Antibody mutations against the tRNA-binding domain of methionine–tRNA ligase

The surface this antibody covers is a patch of strands and loops on the tRNA-binding domain of methionine–tRNA ligase from Chlorobium chlorochromatii. It offers a lysine-rich loop, an arginine that both antibody chains reach, and a cluster of hydrophobic side chains. Every structure and outcome here is computed, so each is an informed estimate and none is a measurement.

Target sequence: EFQKVDLRVATVVAAEPVAKANKLLKLRVQVGSLTRQVLAGIAKHYTPEEMVGKQVLLVANLEERTIRGELSQGMILAVENSDGKLFIVQPSGEGINGQSVQ

Starting heavy and light variable domains: VH: EVQLVESGGGLVQPGRSLRLSCTASGFTFSSYEMSWVRQAPGKGLEWVAEIINFNGRTHTEYAESVKGRFTISRDDSKSIVYLQMNSLRTEDTALYYCTRVDDLKDRSTGQYIYVFLVWGKGTTVTVSS VL: DIQMTQSPSSVSASVGDRVTITCRASQSISNNLNWYQQKPGKAPKLLIYAASNLQSGVPSRFSGSGSGTDFTLTISSLQPEDFASYFCQQVNRLPDTFGGGTKVEME

Backbone model:
């Protein structure tokens, strides 16, 4: 059974390290009028300060998952180049917070 | 039934290498975080390394005492976690346990906490001249 | 790193005794503390998680309490199968650290 991926533009409104998992950041992202907590394996590549205010692409229809006792309510998209460097995927221009990707 | 079986321990000289294996059965291995914990003779427990699959990526962490010398890895198709131990020292002498990490719900708060729920029998590593 | 100081290091007790074991964390760990039992020649077994939650299959004579820095494991009426070593584990932040253990032995 295929499930369509629900991709949305979201805005990072807060970020902090995860003391129980040194390679994860805990992000609070705004998706329209609601916020979600999302864990992302980007701590080696982005600081919490760098993430605040960024727009990201959120997979909004994933089941929640707990990792090291922290809840994750979705996944942000990232790509890895040939050097192992991660880049978060963002809209090329300013997107509308909560807007579905087409 | 859920089982973890470690192998690969032995007697080695300082500076040499060993690879430990932990074969898992009775559960969906790829869904779980795994760790290695060691216990020196007559001593307490020391966490060594962990390996987590999350959002299509594998993440590892190491105790400071082994960082740069030990490498944890996993092969989900075979349900095996490995510990490659290089540049062994006498202080690495211990019984090495493989553990499955579970998240259990705190009944009073509804929040989850991780535990080492399933343990193997361990495999002994002795580093001696 | 968070140091876990466990006391006593050993206790001699008789069947039926109340046994109390303590762990102190070098900084607050909220309730992020687990307790394990280890019998000789065996792997550790989870008893208590999140300071006070009894793991499935563990007898009700075991209980845990505390938060912040001071934690207690209590065996209300010691049974023959309870002679073992007991370890606390903090899971508040990496690296996970264990107390030094308490050996409960027959008097």
């Amino acid at each position: 059974e295929f499930q369509k991926v629900d991709l949305r533009v979201a805005t990072v409104v807060a970020a902090e390290p995860v003391a129980k998992a040194n390679k994860l950041l805990k992000l609070r992202v705004q998706v329209g009028s609601l916020t979600r907590q999302v864990l992302a394996g980007i701590a080696k590549h982005y600081t919490p300060e760098e993430m605040v205010g960024k727009q990201v692409l959120l997979v909004a229809n994933l089941e929640e998952r707990t990792i090291r006792g922290e809840l994750s309510q979705g996944m942000i998209l990232a790509v890895e180049n040939s050097d192992g460097k991660l880049f978060i995927v963002q809209p090329s221009g300013e997107g509308i917070n909560g807007q579905s990707v087409q | 039934e859920v089982q973890l079986v470690e192998s690969g321990g032995g007697l080695v000289q300082p500076g040499r290498s060993l690879r430990l294996s932990c074969t898992a059965s009775g559960f969906t291995f790829s869904s779980y975080e795994m760790s290695w914990v060691r216990q020196a003779p007559g001593k307490g427990l020391e966490w060594v390394a962990e390996i987590i699959n999350f959002n299509g990526r594998t993440h590892t962490e190491y105790a400071e005492s082994v960082k740069g010398r030990f490498t944890i890895s996993r092969d989900d198709s075979k349900s095996i976690v490995y510990l490659q131990m290089n540049s062994l020292r006498t202080e690495d002498t211990a019984l090495y346990y493989c553990t499955r990490v579970d998240d259990l719900k705190d009944r009073s708060t509804g929040q989850y906490i991780y535990v080492f729920l399933v343990w193997g029998k361990g495999t002994t590593v002795t580093v001696s001249s | 790193d968070i140091q876990m100081t466990q006391s006593p290091s050993s206790v001699s007790a008789s069947v039926g005794d109340r046994v109390t074991i303590t762990c102190r964390a070098s900084q607050s760990i909220s309730n992020n503390l687990n307790w394990y039992q280890q019998k000789p020649g065996k792997a550790p077994k989870l008893l208590i998680y999140a300071a006070s939650n009894l793991q499935s299959g563990v007898p009700s004579r075991f209980s845990g309490s505390g938060s912040g820095t001071d934690f207690t494991l209590t065996i209300s009426s010691l049974q023959p199968e309870d002679f073992a070593s007991y370890f606390c584990q903090q899971v508040n932040r990496l690296p996970d650290t264990f107390g030094g253990g308490t050996k409960v032995e027959m008097e």

Numbering is sequential along each chain. Antibody residues are labelled heavy or light, and all others belong to the target. At the start, heavy Glu33, heavy Glu50 and light Asp96 form salt bridges with Arg68, while heavy Phe54 rests against Leu24, Leu39, Arg65 and Ile67. Each step mutates the running best and is compared with it.

1. Would you regret ordering phenylalanine in place of heavy Tyr112 and proline in place of heavy Tyr114? Result: Not really; predicted binding is about the same. Phenylalanine keeps the contacts with Thr66 and Gly69, which apparently need no hydroxyl. Proline still lies against Arg68 but gives up the tyrosine's hydrogen bond to it and its contact with Lys20. Elsewhere, heavy Glu61 gains a hydrogen bond to Asn22. The starting design remains the running best.

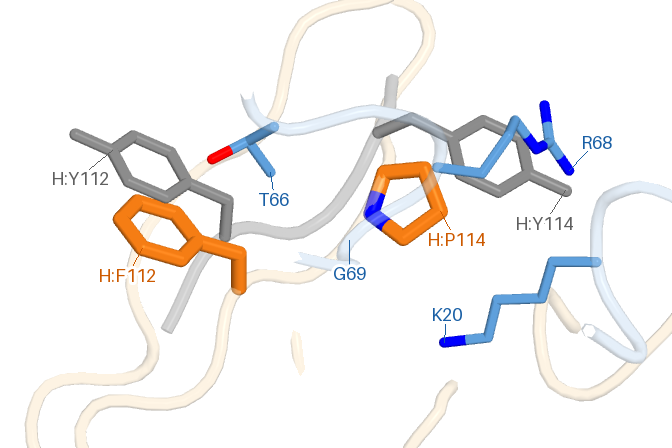
Phenylalanine in place of heavy Tyr112 and proline in place of heavy Tyr114, with old side chains gray, new ones orange, and target Lys20, Thr66, Arg68 and Gly69 blue. The close-ups each come from a single predicted structure, whose polar contacts are dashed; the text follows the consensus of the predictions, so the two can differ.

2. Do tyrosine in place of heavy Ile52, asparagine in place of heavy Asp103 and proline in place of heavy Tyr114 impair binding? Result: No, predicted binding improves greatly. The isoleucine only grazes Ile67 and Arg68, whereas the larger tyrosine settles against Ile67. Asparagine keeps the hydrogen bond to the Gly69 backbone and adds one to the Thr66 backbone, plausibly because its amide can both donate and accept. Proline again retains only its packing with Arg68. The design advances even though heavy Glu33 loses its salt bridge. No single mutation can take the credit, and all three enter the running best.

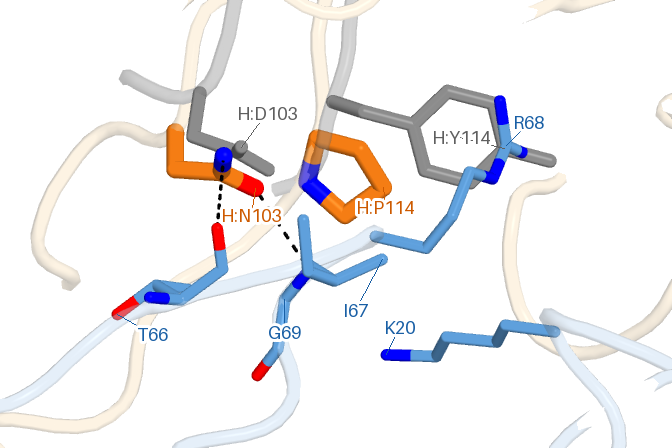
Asparagine in place of heavy Asp103 and proline in place of heavy Tyr114, with target Lys20 and Thr66 through Gly69.

3. Would isoleucine in place of heavy Glu33 count as affinity maturation? Result: Yes, predicted affinity rises slightly. Glutamate lies against Ile67 and Arg68 and hydrogen-bonds to the Arg68 backbone, while isoleucine hardly reaches either. The contacts do not explain the gain, though removing a charge that has lost its salt bridge may help. Isoleucine is carried forward.

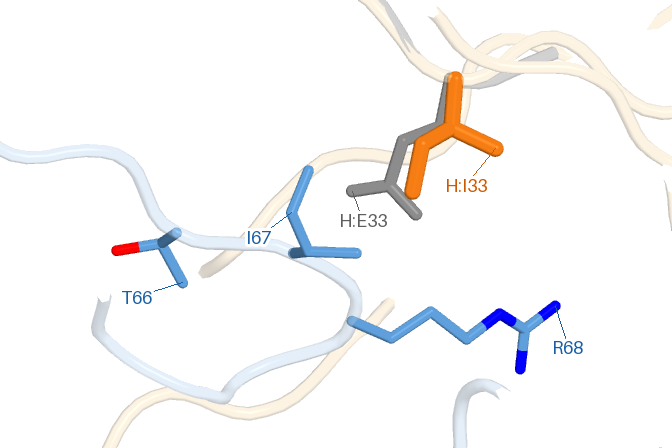
Isoleucine in place of heavy Glu33, with target Thr66, Ile67 and Arg68.

4. With glutamate in place of heavy Ile33 and glycine in place of heavy Leu117, would the complex be more or less stable? Result: Less stable, as modelled. Glutamate recovers its contacts with Ile67 and Arg68, and neither residue at heavy 117 touches the target consistently. Elsewhere, contacts with Leu24, Leu86 and the Lys23 backbone are lost. Glycine may loosen its loop, but it is not tested alone. The running best stands.

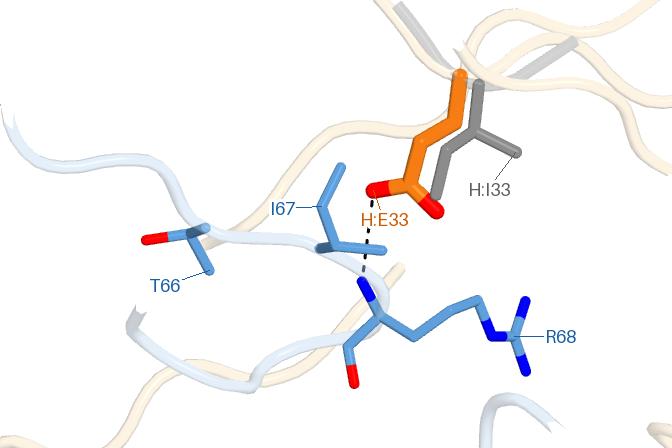
Glutamate in place of heavy Ile33, with target Thr66, Ile67 and Arg68.

5. Gain, loss or no change from leucine in place of heavy Asn103? Result: A large predicted loss. The variant cannot be placed reliably on the target, so its contacts are unknown. Leucine is similar in size to asparagine, but its side chain cannot hydrogen-bond to the Thr66 and Gly69 backbone, which suggests that those bonds matter. Asparagine stays.

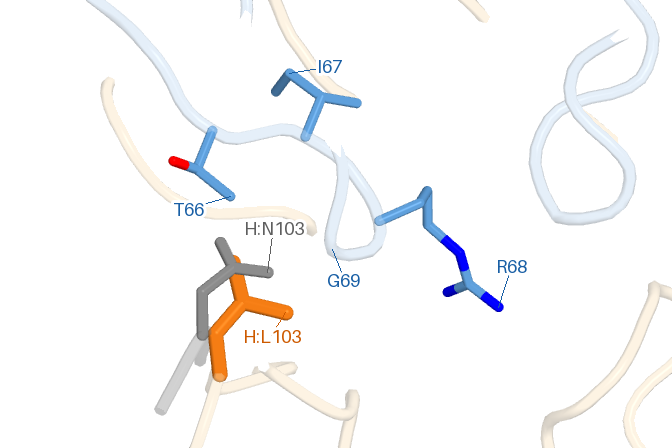
Leucine in place of heavy Asn103, with target Thr66 through Gly69.

6. Would you regret ordering tyrosine in place of heavy Asn53 and valine in place of light Leu94? Result: Probably; predicted binding gets worse. Both positions bond through their own backbones, to Arg65 and Ala19 respectively, and those bonds survive. Valine also keeps the Lys20 contact and adds Asn22. However, heavy Ser31 loses its hydrogen bond to Arg65, heavy Phe54 leaves Leu24, and heavy Tyr112 leaves Gly69. These shifts may outweigh the new contacts. Neither mutation is kept.

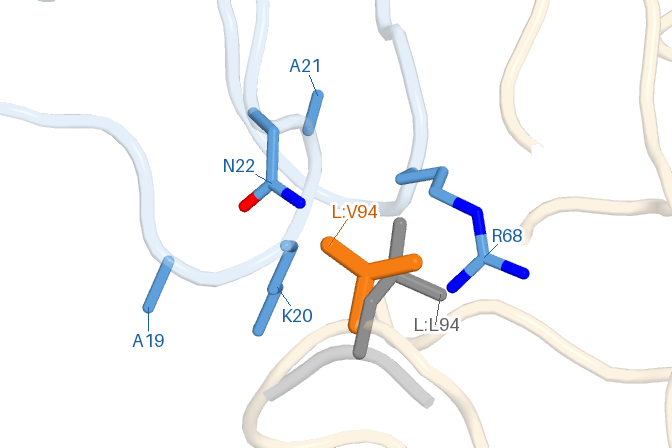
Valine in place of light Leu94, with target Ala19 through Asn22 and Arg68.

7. Does histidine in place of heavy Pro114 impair binding? Result: Yes, predicted binding is severely impaired. Histidine rests against Arg68 as proline does and adds a hydrogen bond to it. Yet heavy Glu61 lets go of Asn22, and heavy Phe54 of Leu24. A change in loop shape or in the antibody's seating may cost more than the new bond provides. Proline stays.

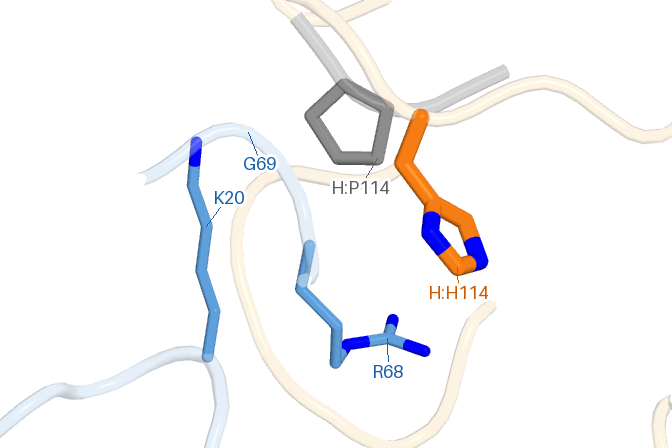
Histidine in place of heavy Pro114, with target Lys20, Arg68 and Gly69.

8. Would tyrosine in place of light Val91 mature affinity? Result: No, it sharply erodes predicted affinity. Valine just brushes Lys20, and the much larger tyrosine only brushes Lys20 and Arg68. Meanwhile, light Asn32 loses its hydrogen bond to Lys20, and heavy Glu61 its bond to the Lys23 backbone. The ring probably crowds its neighbours. Valine stays.

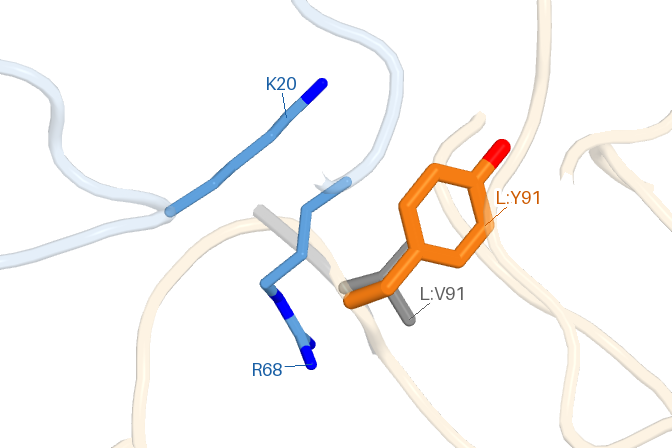
Tyrosine in place of light Val91, with target Lys20 and Arg68.

9. Would glutamate in place of heavy Ile33 and isoleucine in place of light Val91 make the complex more or less stable? Result: Far less stable in the prediction. No dependable bound arrangement emerges, so contacts cannot be compared. Glutamate alone would restore the design from step 2, which is only slightly behind. That points to isoleucine, perhaps because light 91 has little room for extra bulk. Neither mutation is kept.

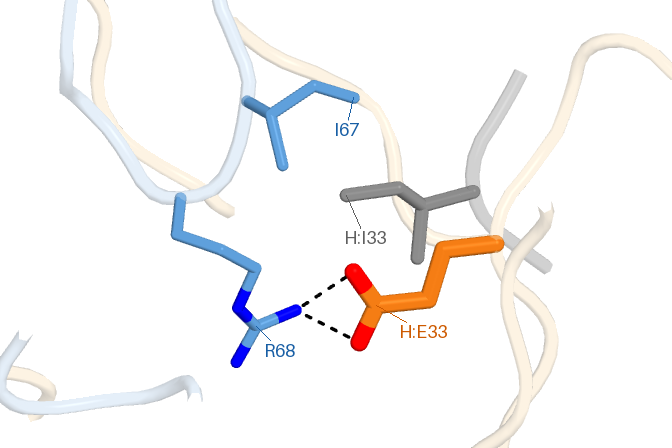
Glutamate in place of heavy Ile33, with target Ile67 and Arg68.

10. Gain, loss or no change from phenylalanine in place of light Arg93? Result: A predicted loss. Both side chains lie against Ala19, so the local contact does not explain it. Heavy-chain packing against Asn22, Leu24 and Leu86 disappears, suggesting a shift across the interface. Arginine stays.

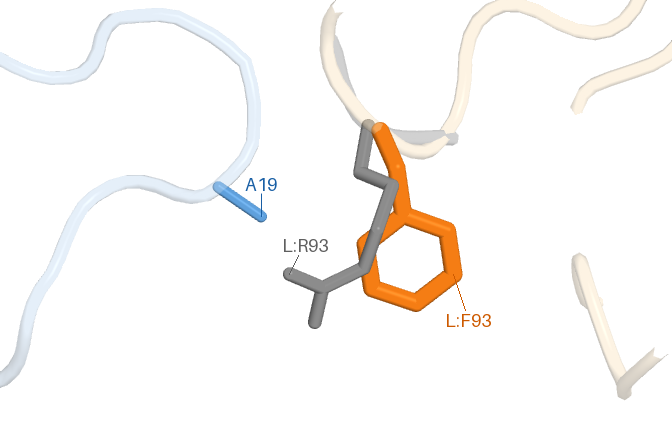
Phenylalanine in place of light Arg93, with target Ala19.

11. Would you regret ordering glutamate in place of heavy Ile33 and leucine in place of heavy Val101? Result: No, predicted binding improves. Glutamate regains its packing with Ile67 and Arg68 and its bond to the Arg68 backbone. Valine makes no lasting target contact, but the longer leucine reaches Arg68. This variant differs from the step 2 design only by leucine, so that added packing is the likely source of the gain. Both mutations enter the running best.

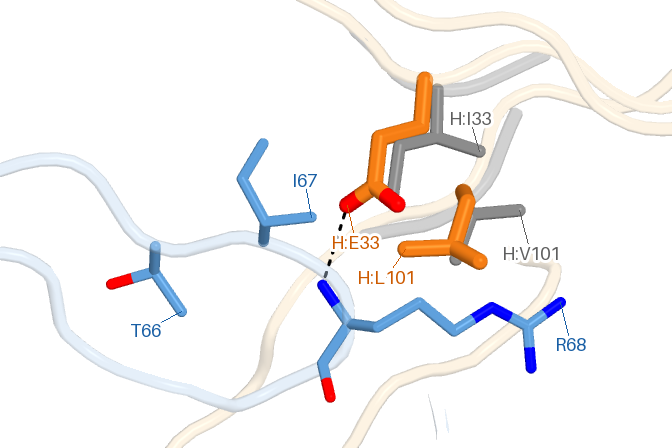
Glutamate in place of heavy Ile33 and leucine in place of heavy Val101, with target Thr66, Ile67 and Arg68.

12. Do histidine in place of heavy Glu50 and tryptophan in place of light Asn32 impair binding? Result: Yes, predicted binding is far worse. The modelled complex is too uncertain to show new contacts. Histidine removes a negative partner of Arg68, and tryptophan puts a bulky ring where asparagine hydrogen-bonds to Lys20. Either or both could be responsible. The running best stands.

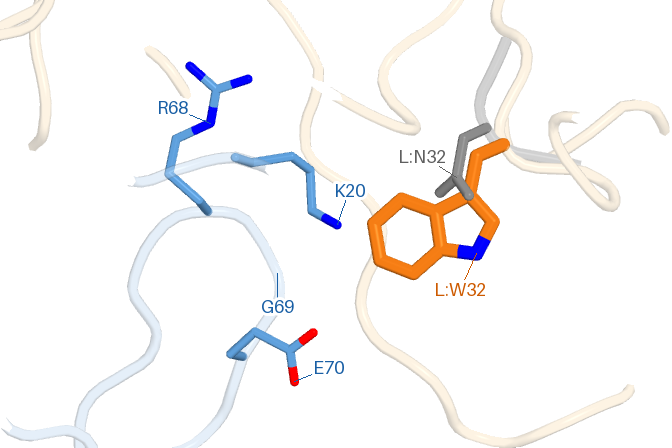
Tryptophan in place of light Asn32, with target Lys20, Arg68, Gly69 and Glu70.

13. Would serine in place of light Val91 count as affinity maturation? Result: No, predicted affinity stays roughly flat. Like valine, serine only skims Lys20. Heavy Leu101 loses its Arg68 contact, while heavy Arg57 gains packing against Glu80. Light 91 thus seems more sensitive to added bulk than to polarity. Valine stays.

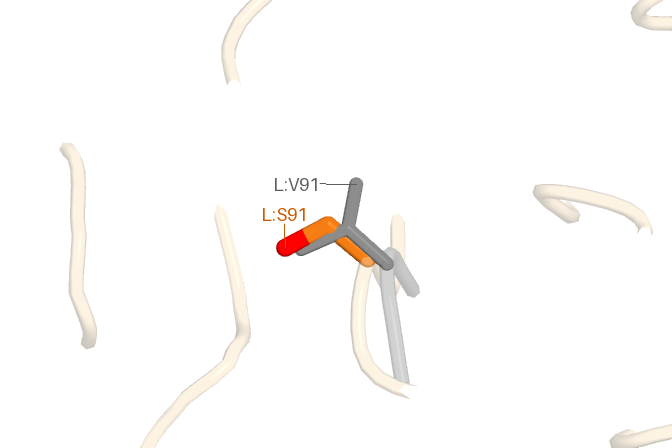
Serine in place of light Val91, with no target residue near enough to be drawn.

14. With tyrosine in place of heavy Leu101, would the complex be more or less stable? Result: Much less stable, as modelled. Tyrosine keeps the packing against Arg68 and adds a hydrogen bond, and heavy Glu33 regains its salt bridge. However, heavy Glu61 loses its hold on Asn22 and Lys23. Making room for the ring may pull the antibody away from that loop. Leucine stays.

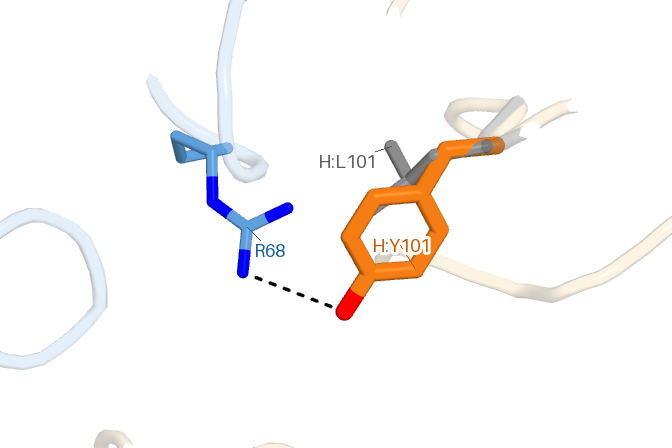
Tyrosine in place of heavy Leu101, with target Arg68.

The best design overall comes from step 11 and differs from the start by heavy Tyr52, heavy Leu101, heavy Asn103 and heavy Pro114. It is predicted to bind far better than the start, with moderate confidence in its modelled interface.

Final sequences: VH: EVQLVESGGGLVQPGRSLRLSCTASGFTFSSYEMSWVRQAPGKGLEWVAEIYNFNGRTHTEYAESVKGRFTISRDDSKSIVYLQMNSLRTEDTALYYCTRLDNLKDRSTGQYIPVFLVWGKGTTVTVSS VL: DIQMTQSPSSVSASVGDRVTITCRASQSISNNLNWYQQKPGKAPKLLIYAASNLQSGVPSRFSGSGSGTDFTLTISSLQPEDFASYFCQQVNRLPDTFGGGTKVEME

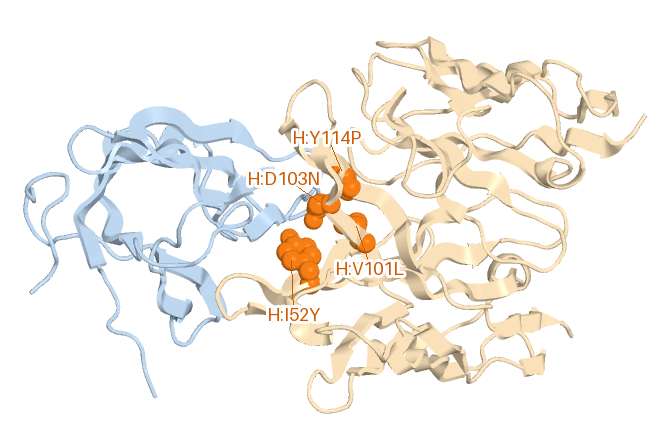
The whole final complex, with the target pale blue, the antibody pale orange, and side chains that differ from the start as orange spheres.

The predictions favor surrounding Arg68 with acids at heavy 50 and light 96 and with moderately sized nonpolar side chains, leucine at heavy 101 and proline at heavy 114. They favor asparagine at heavy 103 for the Thr66 and Gly69 backbone, and aromatic rings at heavy 52 and heavy 54 against Ile67 and its neighbours, although neither ring nor either acid is tested alone. On the lysine-rich loop, the best design keeps hydrogen bonds from light Asn32 to Lys20 and from heavy Glu61 to the Asn22 and Lys23 backbone. The predictions argue against leucine at heavy 103, added bulk at light 91 and phenylalanine at light 93. They also disfavor tyrosine at heavy 101 and histidine at heavy 114, where an extra hydrogen bond to Arg68 comes with lost contacts on the lysine-rich loop.